Binding a MafI family immunity protein with an antibody Fv

This site on a MafI family immunity protein from Candidatus Saccharibacteria sets exposed hydrophobic side chains beside many glutamates and aspartates. A binder has to cover the greasy surface without stripping water from carboxylates and leaving them unpaired. Every structure and outcome here is computed, not measured.

Target sequence: MSLTKAIQDYIDKSPYLTNIDVELATMFNDVGEWAVALEHICTILAANGCVLSSQEMAELESLIDKTKKIEYEDFDDAFLNAVKEVSNIHSSRTSV

Starting design: VH: QVQLVESGGGLVKPGGSLRLSCAASGFTFSSYAMTWIRQAPGQGLEWVSYISKGGGDTYYADSVKGRFTISRDNAKNSLFLQMNSLRVEDTAVYYCARRRGRVSLDVWGQGTTVTVSS VL: DIQMTQSPSSLSASVGDRVTITCRASQSIKYFLNWYQQKPGKAPKLLIYAAVILQSGVPSRFSGSGSGTDFTLTISSLQPEDFATYYCQQIFRIQPVTFGQGTRLEIK

Backbone model:
């Protein structure tokens, strides 16, 4: 499955994104701006305090890892902070 | 610190040549496409040229095509613009800018001034 | 080429005013529209990308709206440091990118 398809499936399944957020993330994903699409998604999830399921978190982590391998791009602080916040929310709301 | 610093501007007569440089630091230069933008005195911003992250794709504005050549040396974190057959209308401040794909020009240098005058 | 037309060319406003600047594309560019601020003698600074997303570190009084062909930059409460020229820019394709002609904002 292509990275674009995998990110689109994640966008389409998300119960957390508004219509405009879906449009923006989809637009960036369609043109191969995978890191920007994921940054937008993570920023929204963190801002709304969304508690991801274990499956949703694992899927998100997998997409981020795949994007890092392909892009070789420096991620900006906003993206890294958004990812960290989503991960912290998940960890604090799930039993270890 | 993410930074771009242009150099190589100056005064040149019509028909002459200049080579502009842009030194990048604070980010992985080879991961980004790069762009030259210029601004004539008292005028707006004009796109000049684009180069892909690997250097394999280059594009030029029609006004400079055939006269200007964009290049990069990723090992030296450097972007270049070779400007030949300069005209008075090429007089401008030249900016290098980091291209974030189809998203934005998110980092700009402070510019270098090129004056083409007899 | 996609032409970008800004309106107005210049305006004067007072500190605290709400200011709007518009930009029109000659064809639909979806959300592929950026706003830049340029102060005299300085390089442009990215304010907003994707028509509506605020760049990190930019004050929240700046906002963008629109999609397709009609776009607006809004400054909700003008500050003295907002004296500048503002440019919209389309990035719909890899090239060419084109800028609006600029809007000069003067503080009364």
């Amino acid at each position: 499955m292509s990275l674009t398809k995998a990110i689109q499936d994640y966008i389409d399944k998300s119960p957390y994104l508004t219509n405009i957020d879906v449009e923006l993330a989809t637009m960036f994903n369609d043109v191969g701006e995978w890191a920007v699409a994921l940054e937008h998604i993570c920023t929204i999830l963190a801002a709304n305090g969304c508690v991801l399921s274990s499956q949703e978190m694992a899927e998100l982590e997998s997409l981020i890892d795949k994007t890092k391998k392909i892009e070789y791009e420096d991620f900006d602080d906003a993206f890294l902070n958004a990812v960290k916040e989503v991960s912290n929310i998940h960890s604090s709301r799930t039993s270890v | 610190q993410v930074q771009l610093v242009e150099s190589g501007g100056g005064l040149v007569k019509p028909g002459g040549s200049l080579r502009l440089s842009c030194a990048a630091s604070g980010f992985t230069f080879s991961s980004y496409a790069m762009t030259w933008i210029r601004q004539a005195p008292g005028q707006g911003l004009e796109w000049v040229s684009y180069i892909s992250k690997g250097g394999g794709d280059t594009y030029y504005a029609d006004s400079v095509k055939g006269r200007f050549t964009i290049s990069r040396d990723n090992a030296k974190n450097s972007l270049f613009l070779q400007m030949n057959s300069l005209r008075v209308e090429d007089t401008a401040v030249y900016y290098c800018a980091r291209r974030r794909g189809r998203v934005s020009l998110d980092v700009w240098g402070q510019g270098t001034t090129v004056t083409v005058s007899s | 080429d996609i032409q970008m037309t800004q309106s107005p060319s210049s305006l004067s406003a007072s500190v605290g005013d709400r200011v709007t600047i518009t930009c029109r594309a000659s064809q639909s560019i979806k959300y592929f529209l950026n706003w830049y601020q340029q102060k005299p003698g300085k390089a442009p600074k990215l304010l907003i990308y994707a028509a509506v997303i605020l760049q990190s570190g930019v004050p929240s009084r700046f906002s963008g709206s629109g999609s397709g062909t009609d776009f607006t930059l809004t400054i909700s409460s003008l500050q003295p440091e907002d004296f500048a020229t503002y440019y919209c820019q389309q990035i719909f394709r890899i090239q060419p990118v084109t800028f609006g002609q600029g809007t000069r904002l003067e503080i009364k």

Binder residues are marked HC for the heavy chain or LC for the light chain, and unmarked residues belong to the target. Numbering is sequential along each chain.

At the start, LC Y31 and LC F32 in CDR-L1, with LC A50 and LC I53 in CDR-L2, cover a helical patch of target I20, L24, M27, F28 and V31. CDR-H3 reaches E33, V36 and E39, while CDR-H1 hydrogen bonds to the target loop around D74. Each step modifies the current lead and is compared with it.

Step 1 makes LC Y31R/A50D/I53S, and predicted affinity decreases sharply. The original residues covered I20, L24, M27, F28 and H40, and the variant has no reliable pose. An aspartate beside F28 on an acidic target is plausibly costly, but the three effects cannot be separated.

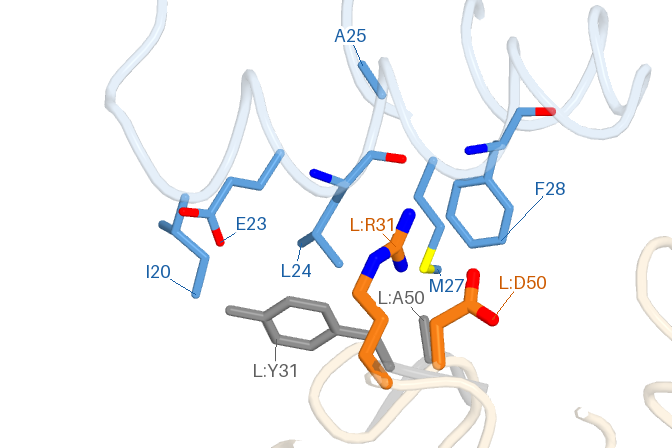
LC Y31R/A50D is laid onto the earlier pose near target E23, M27 and F28, with old side chains gray, new ones orange and target residues blue. Throughout, dashed lines are the polar contacts of just the one model drawn; the text follows the consensus of the predictions, so the two can differ.

Step 2 tries LC Y31W/F32M, which decreases predicted affinity. Tryptophan still lies against I20, L24 and M27 but lacks the tyrosine's hydrogen bond to E23. Methionine keeps M27 and loses V31. Hydrophobic character alone seems insufficient for this pair.

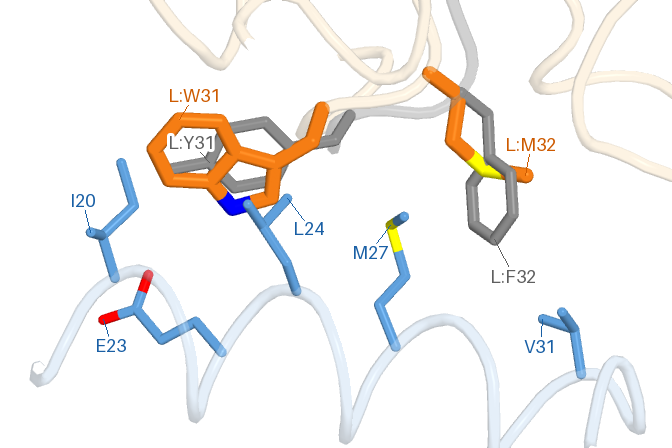
LC Y31W/F32M is shown with target I20, E23, L24, M27 and V31.

In step 3, HC Y32L accompanies LC F32I, and predicted affinity decreases. The shorter isoleucine reaches M27 but not V31. Leucine loses the tyrosine's hydrogen bond to the D74 backbone, and the bonds from HC T28 and HC S31 also vanish, suggesting that the tyrosine helps seat CDR-H1.

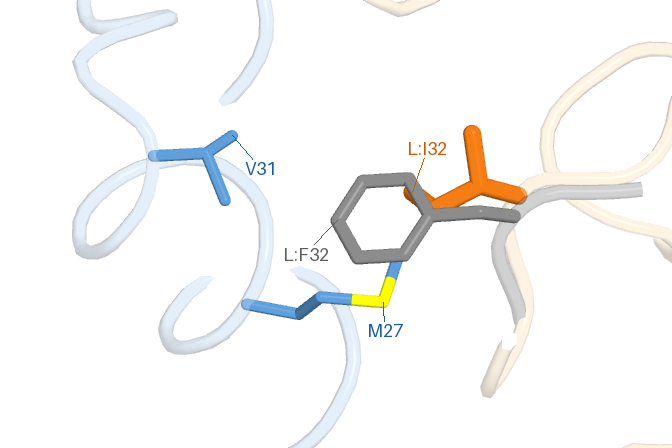
LC F32I is shown with target M27 and V31.

Step 4, HC F27H/T28Y/V103W, brings a large decrease in predicted affinity. HC T28 had hydrogen bonded to D74, which HC F27 only grazed, and HC V103 sat among F28, E33 and V36. Tryptophan may be too large for that space, although there is no trustworthy pose to check.

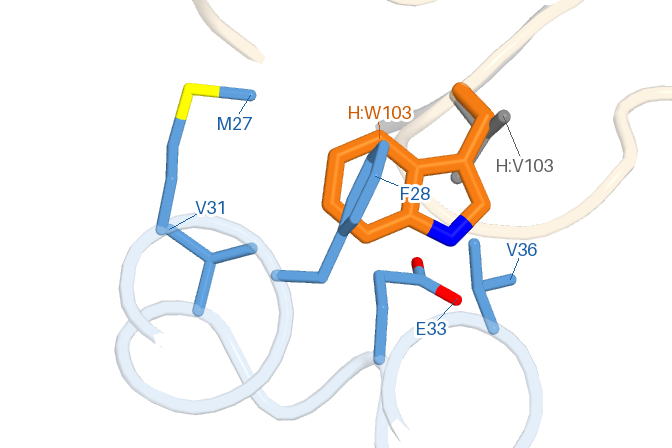
HC V103W is laid onto the earlier pose near target F28, E33 and V36.

Step 5 makes HC T28R/R100K, and predicted affinity increases. Arginine at HC 100 formed a salt bridge with E39 alone, whereas lysine bridges both E39 and D76, perhaps because its compact charged tip fits between them. HC R28 gives up the threonine's side-chain bond to D74 but keeps the backbone bond, rests against that residue and bonds to the Y72 backbone. Either substitution may contribute, and both enter the current lead.

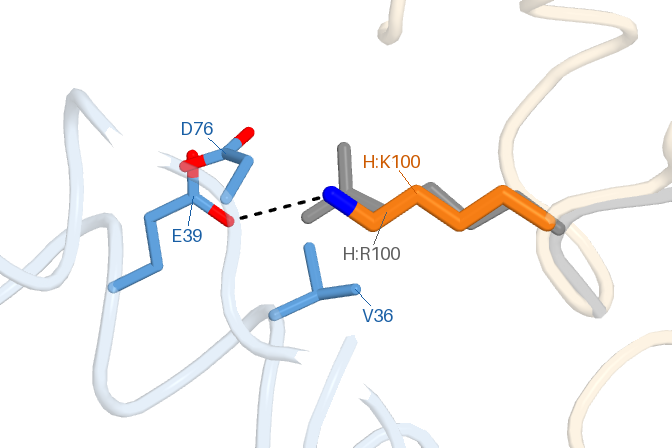
HC R100K is shown with target V36, E39 and D76.

Step 6 combines HC K53A/G101H with LC A50M, and predicted affinity decreases greatly. The old heavy-chain residues lightly touched E71, E73 and E33, and LC A50 lay against F28. The variant cannot be placed with confidence, so crowding by two larger side chains and loss of a positive charge remain only possible causes.

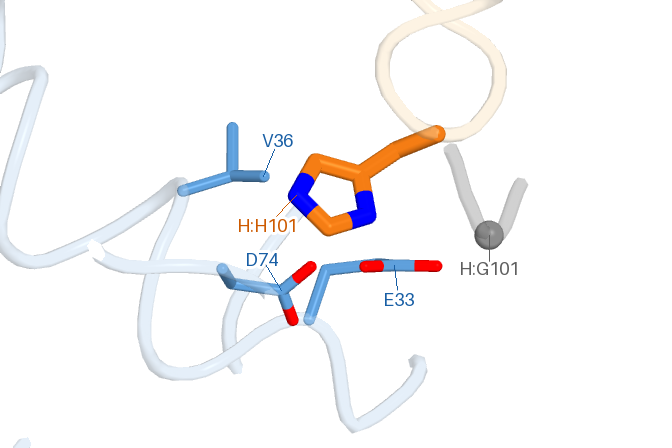
HC G101H is shown with target E33, V36 and D74.

With HC K100R and LC A50S in step 7, predicted affinity decreases. Serine still meets F28, while the restored arginine keeps E39 and loses D76. This supports the value of lysine's double salt bridge, though a polar hydroxyl beside F28 could also carry a cost.

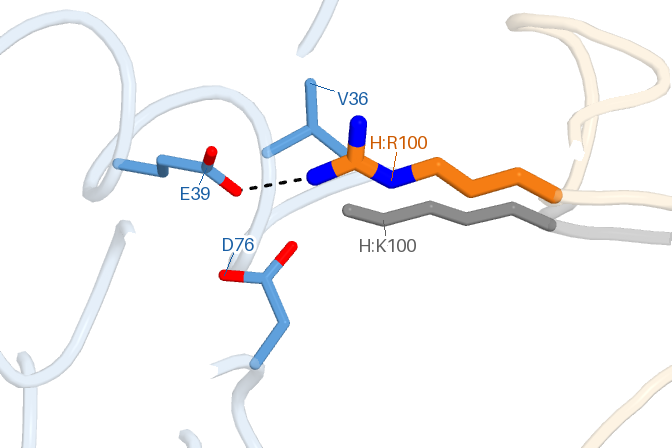
HC K100R is shown with target V36, E39 and D76.

Step 8 introduces HC Y32H/R102Y/V103H. Predicted affinity decreases steeply, and no dependable pose emerges. In the current lead, HC Y32 bonds to the D74 backbone, HC R102 meets V31 and E33, and HC V103 nestles against F28 and V36. A polar imidazole probably suits that last, hydrophobic spot poorly.

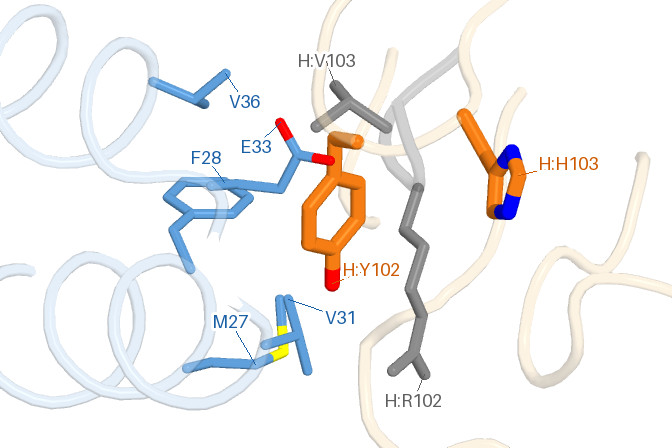
HC R102Y/V103H is laid onto the earlier pose near target F28, V31, E33 and V36.

Step 9 pairs HC G101H with LC F32Q, for a large decrease in predicted affinity. The binding geometry becomes uncertain. Glutamine offers a polar amide where phenylalanine covered M27 and V31, and histidine may need more room than the glycine had beside E33.

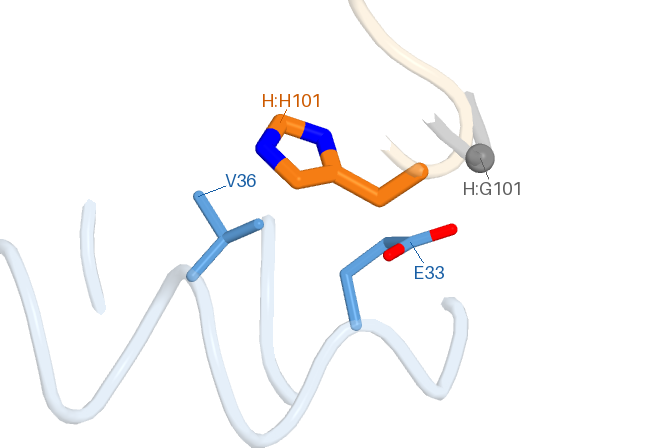
HC G101H is laid onto the earlier pose near target E33 and V36.

Step 10 makes LC F32Q/V52P, and predicted affinity decreases sharply, with no convincing pose. The ring over M27 and V31 is again removed, this time along with a valine that touched L24. Proline could also distort CDR-L2.

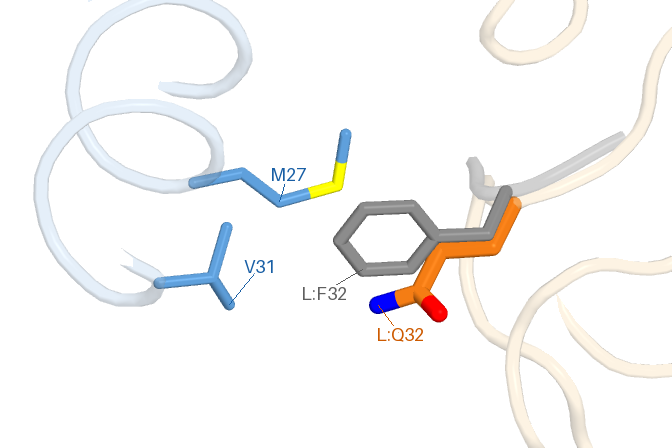
LC F32Q is laid onto the earlier pose near target M27 and V31.

In step 11, HC S31I/Y32T with LC Y31L decreases predicted affinity. Each position loses a hydrogen bond: HC 31 to the Y72 backbone, HC 32 to the D74 backbone and LC 31 to E23. Isoleucine still touches E73, and leucine keeps E23, L24 and M27 while losing I20. The remaining packing apparently cannot make up the difference.

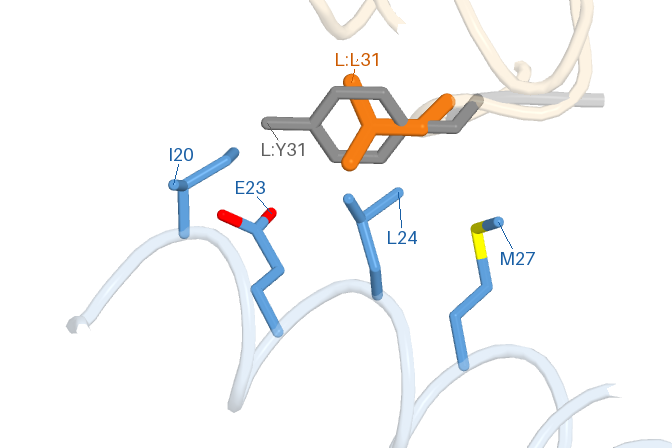
LC Y31L is shown with target I20, E23, L24 and M27.

Step 12 tries LC K30V/Y31E, and predicted affinity decreases greatly. The lysine only brushed M27, but the tyrosine lay along the helix and bonded to E23. No reliable pose results. Repulsion is a reasonable inference, since a positive charge leaves and a carboxylate arrives beside E23.

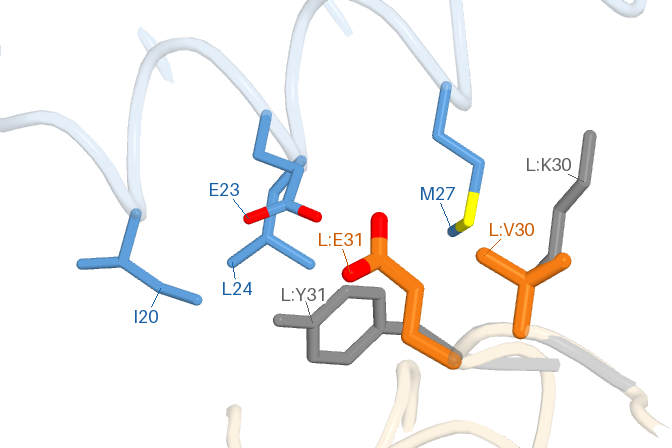
LC K30V/Y31E is laid onto the earlier pose near target I20, E23, L24 and M27.

Step 13 combines HC G101A/S104N with LC Y31R, and predicted affinity increases. Arginine preserves the tyrosine's packing along I20, E23, L24 and M27 and turns the E23 hydrogen bond into a salt bridge. Its long stem and charged tip seem to suit both sides of this patch's chemistry. HC A101 settles against E33, which glycine hardly reached, while HC 104 has no lasting contact before or after.

All three substitutions pass into the current lead, and none can claim sole credit. LC Y31R also appeared in step 1, which suggests that its companions were the trouble there.

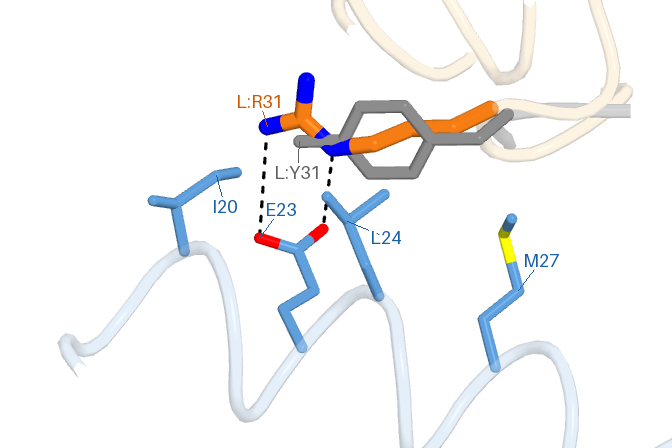
LC Y31R is shown with target I20, E23, L24 and M27.

Step 14 makes HC R28D/Y32W with LC F32M. The decrease in predicted affinity is large, and the pose is unresolved. In the current lead, HC R28 rests on D74, HC Y32 now only grazes D76, and LC F32 spans M27, F28 and V31. Aspartate may be repelled by the acidic loop, and methionine may cover less of the helix, as in step 2.

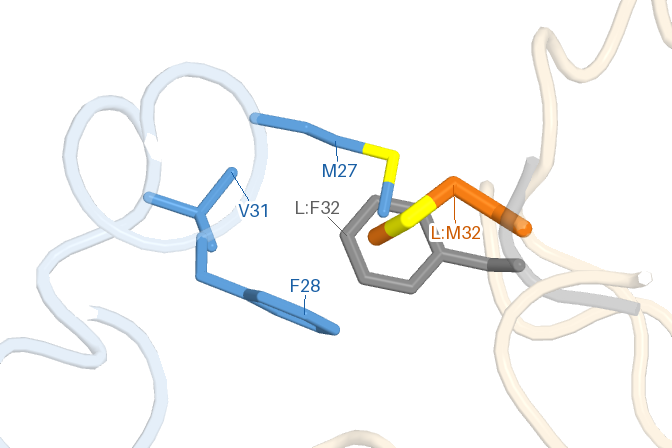
LC F32M is shown with target M27, F28 and V31.

Step 15, HC S31A with LC F32W/V52A, decreases predicted affinity steeply and leaves no credible pose. The serine had only faint contact with D74, so the light chain is the likelier cause. Tryptophan may overfill the space by M27, F28 and V31, while alanine shortens the side chain that met L24.

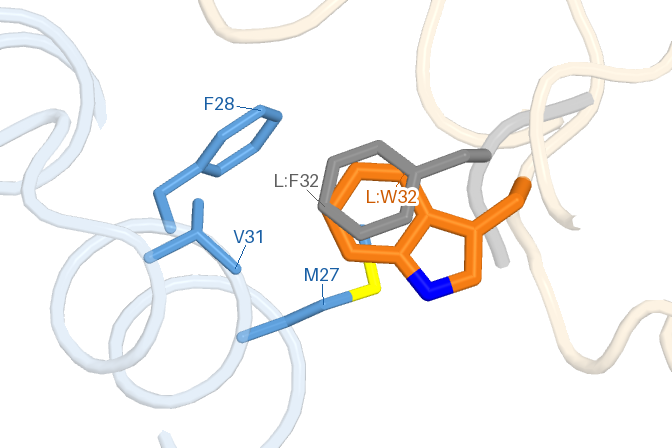
LC F32W is shown with target M27, F28 and V31.

Step 16 joins HC F27M/R28T with LC I53V, and predicted affinity increases. HC R28 lay against D74, but the restored threonine bonds to D77 through both backbone and side chain. HC M27 just reaches D77, HC S31 gains contact with D76, and HC Y32 bonds to the D77 backbone.

The light chain gives up some packing. LC V53 only brushes L24, where isoleucine covered L24, F28 and H40, while LC A50 loses F28 and LC V52 loses L24. The new CDR-H1 bonds plausibly outweigh these losses, although no substitution is tested alone. All three are kept.

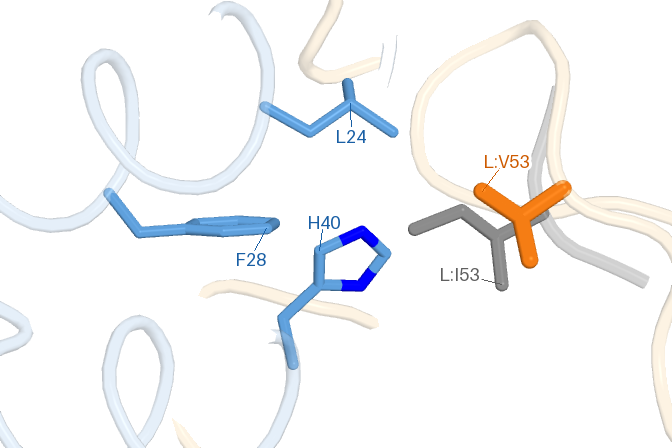
LC I53V is shown with target L24, F28 and H40.

This design is the best overall, with predicted affinity far above the start and a confidently modelled interface. It carries HC F27M/R100K/G101A/S104N and LC Y31R/I53V, with HC 28 back at its original threonine.

Final design: VH: QVQLVESGGGLVKPGGSLRLSCAASGMTFSSYAMTWIRQAPGQGLEWVSYISKGGGDTYYADSVKGRFTISRDNAKNSLFLQMNSLRVEDTAVYYCARRKARVNLDVWGQGTTVTVSS VL: DIQMTQSPSSLSASVGDRVTITCRASQSIKRFLNWYQQKPGKAPKLLIYAAVVLQSGVPSRFSGSGSGTDFTLTISSLQPEDFATYYCQQIFRIQPVTFGQGTRLEIK

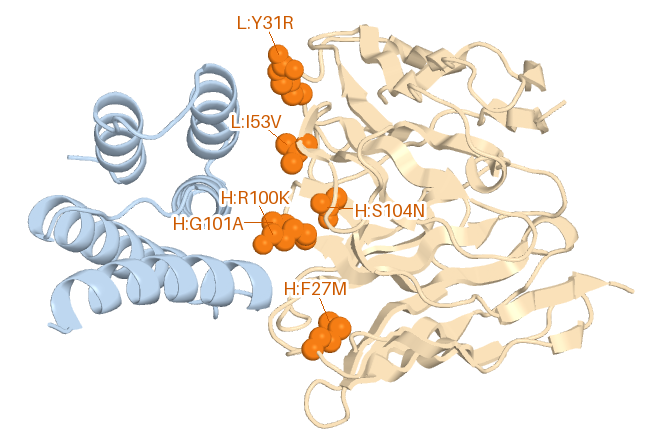
The final complex shows the target in pale blue and the binder in pale orange, with side chains that differ from the start as orange spheres.

Against this target, the predictions favor closely fitted hydrophobic contacts bordered by positive charges. Phenylalanine at LC 32 covers M27, F28 and V31, and valine at HC 103 meets F28 and V36. Around them, LC R31 pairs with E23 while lying along the helix, HC K100 bridges E39 and D76, and HC K53 pairs with E73. HC R102 contributes packing and a backbone hydrogen bond to E33. CDR-H1 is best served by hydrogen-bonding residues, with HC T28 and HC Y32 engaging D77.

The predictions disfavor acidic side chains at LC 31, LC 50 and HC 28, bulky rings at HC 101 and HC 103, and the tested replacements of LC F32, LC A50 and HC Y32. Because substitutions always came in groups, these cautions are firmest where a position recurs across several steps.